The target was the pyridoxal phosphate homeostasis protein of an Acidimicrobiia bacterium.

Target sequence: MIEHALGTVRQRIVAAASRAGRDPGSVTLVAVSKGRSVEEIQIAYDAGQRVFAESRPQELASKTPLLPADVAWHFVGPLQRNKVRLVRPAVALLHSLDRKSLAADWIKGKGQPPPALLQVNISHDPAKGGFDPMEVLPVADELVGWGVPVRGVMTIPALSENREETRDWFLALAEIGRRLATTHPTASEVSMGMTDDFELAIESGSTMVRVGRAIFEASY

Starting minibinder sequence: HVTSEDRRIYRELFRKLLRLARATGDDEVLKALILFFKYDRLVRVGKSAEERAEARRRIREIRRRYQ

This is the structural model for those sequences.
């Protein structure tokens, strides 16, 4: 069930990358495991999946000790400053760095902070977190100066019934990401695209897609 | 009221700005692309007639600059 669904999602990634003239290896599948049991995650792991993401700090902290040490955990949900202590020690990548005050807490503590993506409010939705798109390049310069290992950009856009609007948002984030990478060459990741639109996101330049339901609920 | 002709004009402007940003790497073109997205959304979902009209004016300014 999960093994078959994972294989199907991987085939869809390869097909979308091929249609876009891209190397399929340039797209990372991030398996979003929020709300899934340790047993379900273990099945996906046994099928070869190594990159998983959580969206809730306590859920991440409770799951990480119960799963193999070579899982690369990402965090993709809203992060309150007082929950940084649960997430920072547990992740290989923070996607949801959405404000400078969070970055100030992210750099506190021993050792190098884990790398992060700048979350961008590409759709200008007041209900969404993220930096204003106009701020991304100067914010990246500032946060790199603070010691944040900035690795790229991320968005969770507003829902749109118009796929052309969604494509335009994805194309714009990719262009911001391209410009960021010219100044900060290690900041080349573009995290966009979820269960309902990850093919469109890949065709628009995504390097990381965040898929949950199509892996864990696509049984039968 | 966004007409089908307005949608066509706005999409053509988006595509032009995106091509230009990619081709030139010019920060001012990237800023124009980002501002276009903001105003394009406000034309559709702006809370008042005044906000929507201002957004249309701003799009016309961008269009003039890059035509």
């Amino acid at each position: 069930m999960i093994e078959h669904a994972l294989g199907t999602v991987r085939q869809r990634i390869v097909a979308a990358a091929s249609r876009a003239g891209r190397d399929p290896g340039s797209v990372t599948l991030v398996a979003v495991s929020k709300g899934r049991s340790v047993e379900e995650i273990q099945i996906a792991y046994d099928a070869g999946q190594r990159v998983f993401a959580e969206s809730r700090p306590q859920e991440l902290a409770s799951k990480t000790p119960l799963l193999p040490a070579d899982v690369a955990w990402h965090f993709v949900g809203p992060l309150q400053r007082n929950k940084v202590r649960l997430v920072r020690p547990a992740v290989a990548l923070l996607h949801s760095l959405d404000r400078k005050s969070l970055a100030a807490d992210w750099i506190k503590g021993k050792g190098q902070p884990p790398p992060a993506l700048l979350q961008v409010n590409i759709s200008h939705d007041p209900a969404k977190g993220g930096f204003d798109p106009m701020e991304v390049l100067p914010v990246a310069d500032e946060l790199v100066g603070w010691g944040v290992p900035v690795r790229g950009v991320m968005t969770i856009p507003a829902l749109s019934e118009n796929r052309e609007e969604t494509r335009d948002w994805f194309l714009a984030l990719a262009e911001i990401g391209r410009r960021l990478a010219t100044t900060h060459p290690t900041a080349s990741e573009v995290s966009m695209g979820m269960t309902d639109d990850f093919e469109l996101a890949i065709e628009s330049g995504s390097t990381m897609v965040r898929v949950g339901r199509a892996i864990f609920e696509a049984s039968y | 009221h966004v007409t089908s002709e307005d949608r066509r004009i706005y999409r053509e402007l988006f595509r032009k700005l995106l091509r230009l940003a990619r081709a030139t790497g010019d920060d001012e073109v990237l800023k124009a692309l980002i501002l276009f997205f903001k105003y394009d959304r406000l034309v559709r979902v702006g809370k008042s007639a005044e906000e929507r009209a201002e957004a249309r004016r701003r799009i016309r300014e961008i269009r003039r600059r890059y035509q």

All structures and effects on binding described here were predicted by computation, and none was measured.

The first step combined Ser4Pro in the binder's first helix with Phe36Leu in its second. Neither original residue had a steady contact with the target. The predicted result was a large improvement, and this variant became the parent, the design on which further swaps were made. The new residues also stayed off the target, but binder Tyr10 now packed against target Asp168 and hydrogen-bonded to it, and binder Leu30 reached target Glu175. The benefit was probably indirect, perhaps through the way the helices settled, and could not be assigned to either swap alone.

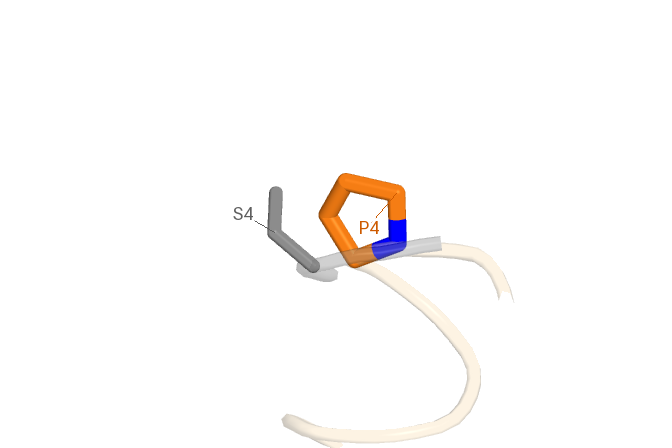
Ser4Pro, with no target residue near enough to draw; in the close-ups, old side chains are gray, new ones orange and target residues blue. Dashes in these pictures mark polar contacts in a single prediction; the text counts only contacts that most of the models share.

The second step made Arg11Lys, Asp26Tyr and Arg41Phe. In the parent, Arg11 formed a salt bridge with target Asp168, and Asp26 had a backbone hydrogen bond to target Arg179. Arg41 engaged the target through a salt bridge to Glu165, packing on Trp169 and a hydrogen bond to the Ser123 backbone. Relative to the parent, the swaps greatly weakened the modelled association. Lys11 switched to target Glu164, Tyr26 kept the backbone bond, and Phe41 lay against target His124 and Asp125. Losing arginine's charge pairing at position 41 was a plausible cause, though it was not tested separately.

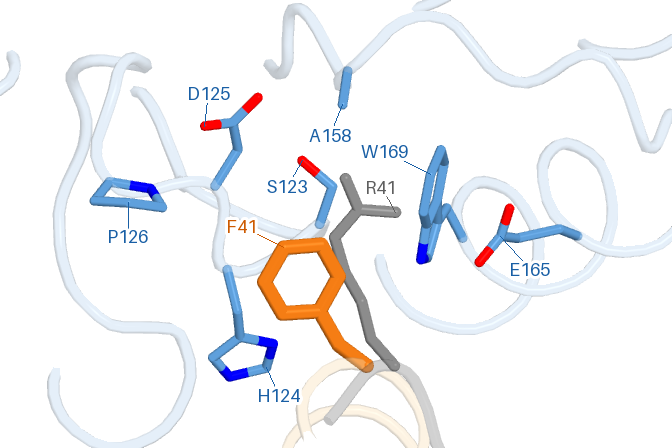
Arg41Phe, with target residues including Ser123, His124, Asp125, Glu165 and Trp169.

The third step, Leu30Met, changed a second-helix residue that rested on target Glu175, Ile176 and Arg179. Binding was expected to fall. Methionine kept the same partners, but binder Ala21 lost target Glu175 and binder Ile34 lost target Ile176. The longer, unbranched side chain may have disturbed the packing of its neighbors.

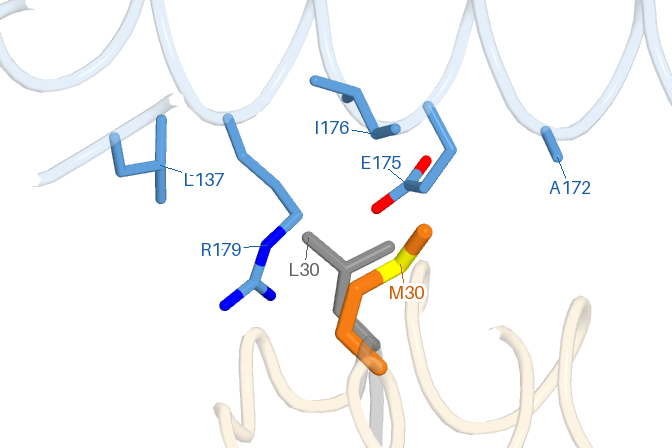
Leu30Met among target Leu137, Ala172, Glu175, Ile176 and Arg179.

The fourth step changed the same leucine by Leu30Val and added Leu35Glu, at a residue that only grazed target Met134. The prediction was a large impairment. Of the leucine's target partners, Val30 kept only Arg179. Glu35 packed on target Met134, which binder Lys31 no longer touched, and binder Arg11 lost its bridge to target Asp168. A carboxylate against a nonpolar methionine, together with thinner packing at position 30, could account for the loss.

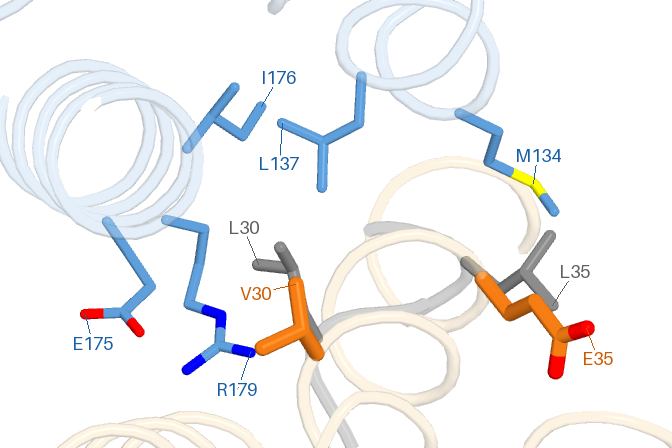
Leu30Val and Leu35Glu, with target Met134, Leu137, Glu175, Ile176 and Arg179.

The fifth step joined Leu30Val to Phe37Met and Arg44Glu, all in the second helix. Phe37 had lain against target Ile122, His124, Trp169 and Ala172, while Arg44 paired with target Glu165. The swaps left the computed association about where it was. Val30 again touched only target Arg179, Met37 only target Ala172, and Glu44 sat near the like charge of target Glu165. The contacts did not explain this tolerance, but it suggested that valine alone had not caused the previous loss. The parent was retained.

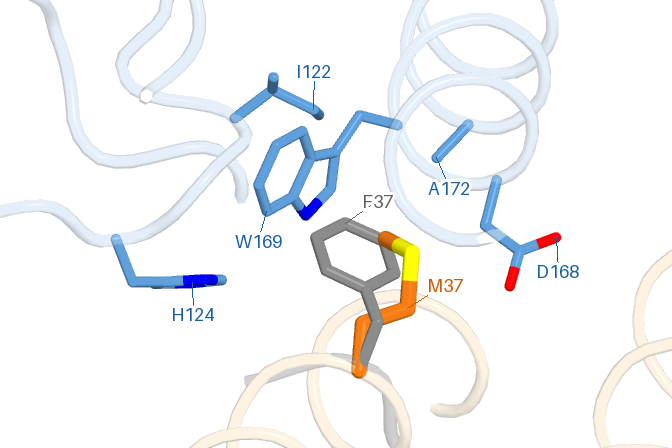
Phe37Met, with target Ile122, His124, Asp168, Trp169 and Ala172.

In the sixth step, Tyr10Asn replaced the first-helix tyrosine that packed against and hydrogen-bonded to target Asp168. Predicted binding fell. Asn10 made no steady contact, and binder Arg11 also lost its bridge to that aspartate. Asparagine can donate hydrogen bonds, but it was probably too short to do so from here.

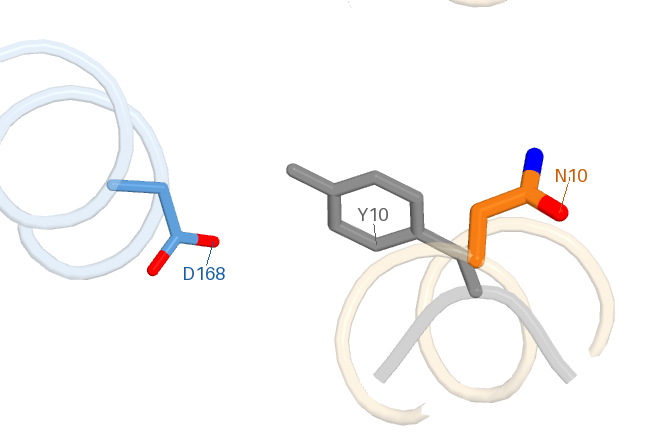
Tyr10Asn beside target Asp168.

The seventh step paired Ala23Ser, at a first-helix position with no lasting target contact, with Lys38Tyr, whose lysine lay on target His124. The pair was a probable impairment in the model. Tyr38 still touched the histidine, but binder Arg41 lost its bridge to target Glu165, and binder Leu30 left target Ile176. The bulky ring may have shifted the second helix, although a contribution from the serine could not be excluded.

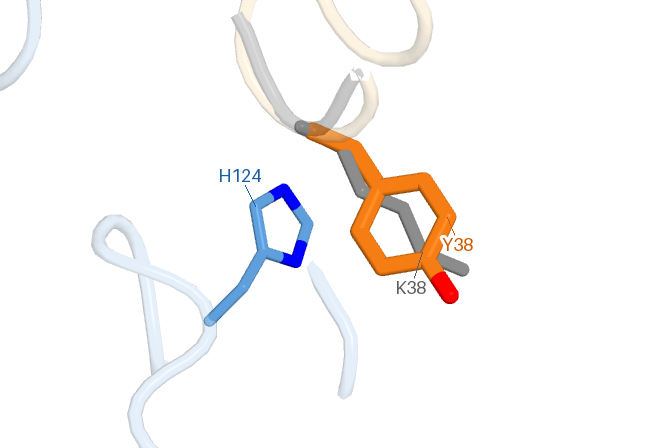
Lys38Tyr beside target His124.

The eighth step made Tyr10Arg, Ala21Phe and Arg22Ala in the first helix. Tyr10 had contacted target Asp168, while Ala21 packed on target Glu175 and Arg22 formed a salt bridge with it. The predicted association was far weaker than the parent's. The binder could not be placed reliably, so no new contacts could be read. Crowding at position 21 and the loss of polar partners were both possible causes.

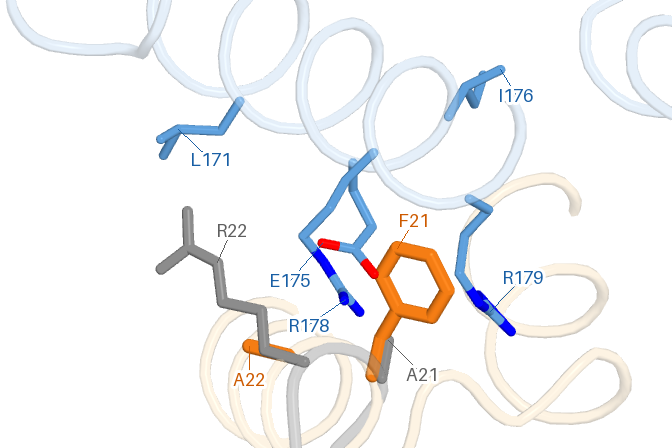
Ala21Phe and Arg22Ala laid onto the parent's pose, with target Leu171, Glu175, Ile176, Arg178 and Arg179.

The ninth step combined Ala21Phe with Ile34His. The isoleucine, in the second helix, occupied a nonpolar patch formed by target Pro133, Met134 and Ile176. Binding was expected to fall sharply, and again no dependable arrangement emerged. Phe21 was common to both unplaced variants and therefore suspect, but a polar histidine on that patch might have been costly too.

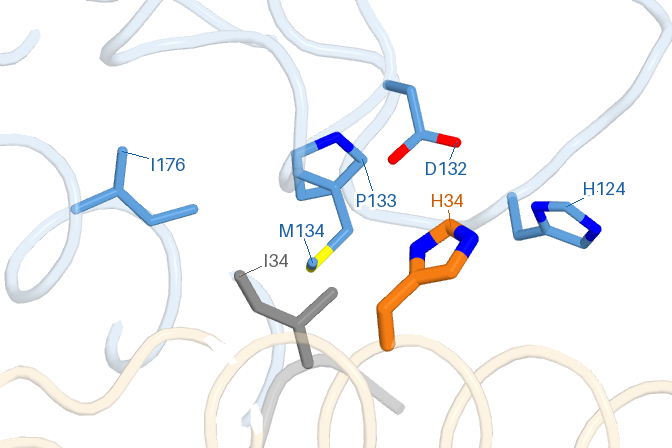
Ile34His, with target His124, Asp132, Pro133, Met134 and Ile176.

The tenth step, Asp6Glu, lengthened a first-helix residue that had no steady target partner. The prediction was a probable wash, and the swap was not kept. Glu6 also found no partner, and although binder Tyr10 lost its packing on target Asp168, the hydrogen bond remained. Conserving charge away from the interface apparently changed little.

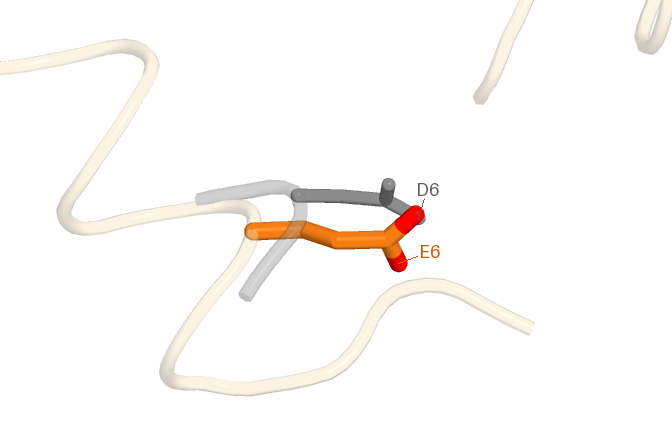
Asp6Glu, with no target residue close enough to be shown.

The eleventh step, Arg15Glu, reversed a first-helix charge that made no steady contact in the parent. The swap strengthened the modelled association and gave a new parent. Glu15 formed a salt bridge with target Arg167, despite lying near target Asp168. In the starting design, binder Arg15 had sat close to that same target arginine, so the gain could reflect relief of repulsion as well as the new pairing.

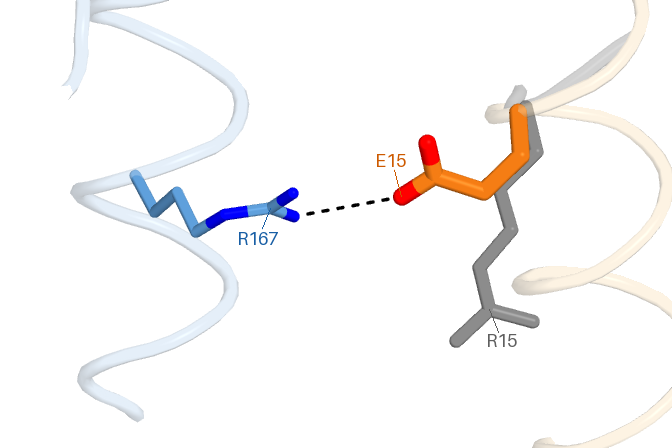
Arg15Glu beside target Arg167.

The twelfth step made Glu15Arg, Asp26Gly and Ile34Val. Glu15 had bridged to target Arg167, Asp26 in the loop had brushed target Arg179, and Ile34 had covered the nonpolar patch. Expected binding dropped steeply. Arg15 and Gly26 had no steady contacts, Val34 fell short of target Ile176, and binder Arg41 lost target Glu165 and Trp169. Undoing the previous swap probably explained some of the drop, and a smaller side chain and more flexible loop may have added to it.

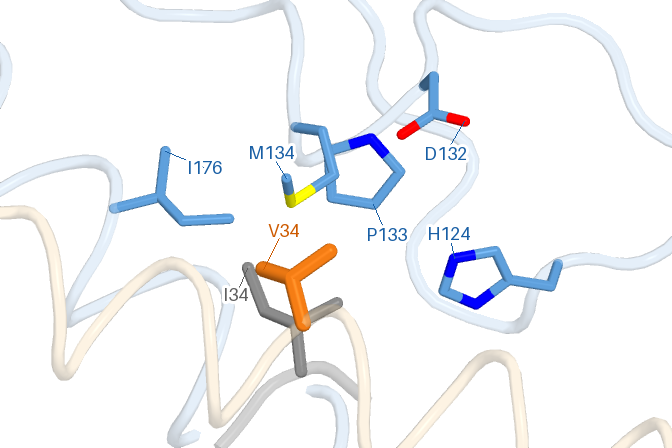
Ile34Val, with target residues including Pro133, Met134 and Ile176.

The thirteenth step combined Glu15Asp, Phe37Arg and Gly46Ser. In the parent, Glu15 paired with target Arg167, Phe37 lay on target Ile122, His124, Trp169 and Ala172, and Gly46 sat in a loop without a steady partner. The set was a predicted improvement and became the parent. Arg37 packed against target Glu165, Asp168 and Trp169 and formed a salt bridge with the glutamate, while binder Ala21 gained a backbone hydrogen bond to target Arg178. Asp15 and Ser46 made no lasting contact. Arginine's match to this acidic surface was the likeliest explanation, though no variant isolated it.

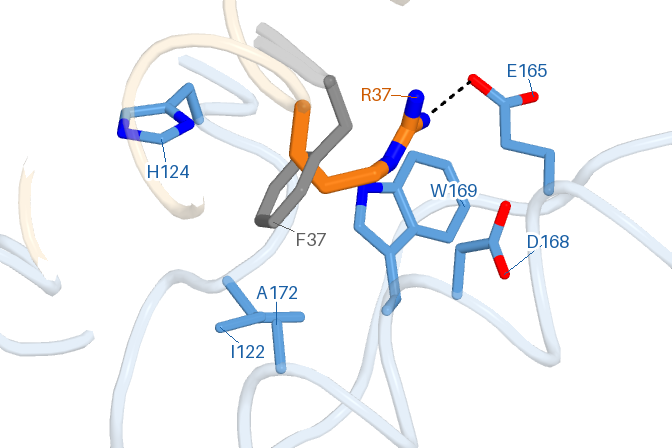
Phe37Arg, with target Ile122, His124, Glu165, Asp168, Trp169 and Ala172.

The fourteenth step made Arg11Gln and Leu18Lys in the first helix. Arg11 had bridged to target Glu164 and Asp168, and Leu18 had rested on target Leu171 and Glu175. The pair greatly weakened the computed association and left the binder's position uncertain. Removing a complementary charge or putting a charge against the target's leucine could each have been responsible.

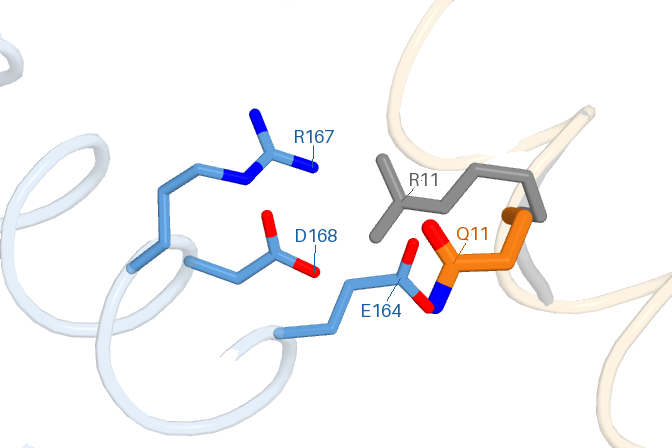
Arg11Gln laid onto the parent's pose, with target Glu164, Arg167 and Asp168.

The fifteenth step, Asp27Glu, lengthened a second-helix residue that formed a salt bridge with target Arg179. Binding was expected to hold, and the parent was retained. Glu27 had no steady contact, suggesting that the bridge contributed little, as is common for ion pairs exposed to water.

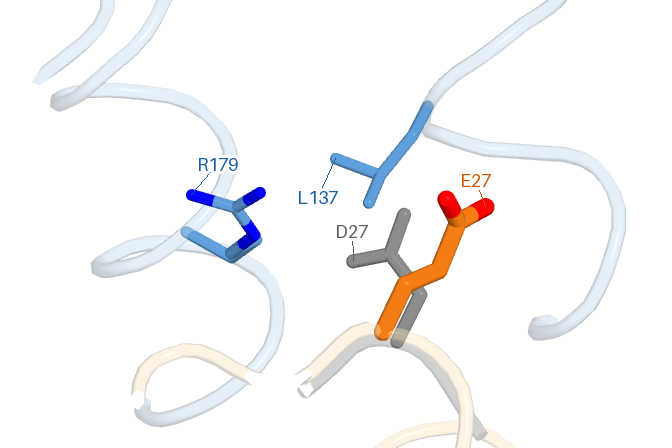
Asp27Glu, with target Leu137 and Arg179.

The best design overall came from the thirteenth step and carried Ser4Pro, Arg15Asp, Phe36Leu, Phe37Arg and Gly46Ser relative to the start. It was predicted to bind far better than the starting design, with a confidently modelled interface.

Final sequence: HVTPEDRRIYRELFDKLLRLARATGDDEVLKALILLRKYDRLVRVSKSAEERAEARRRIREIRRRYQ

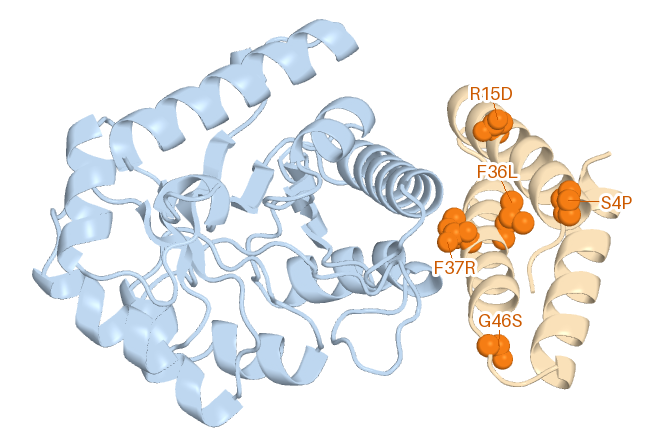
The whole final complex, with the target pale blue, the binder pale orange and side chains that differ from the start as orange spheres.

Taken together, the predictions favored a binder that met the target's acidic Glu164, Glu165 and Asp168 with arginines at binder positions 11, 37 and 41 and a long hydrogen-bond donor, tyrosine, at position 10. They also favored nonpolar binder residues alongside these: Phe14 and Leu18 on target Leu171, Leu30 on target Ile176, and Ile34 across target Pro133, Met134 and Ile176. An acidic residue was preferred to arginine at binder position 15, and Pro4 with Leu36 helped from outside the interface. The salt bridges of binder Asp27 and Arg44 appeared more dispensable.

The clearest binder swaps to avoid were asparagine at 10 and methionine at 30, each tested alone. On the less certain evidence of combined swaps, the predictions also disfavored bulk at 21, charge at 18 or 35, a smaller or polar residue at 34, and changes that separated binder Arg41 from target Glu165.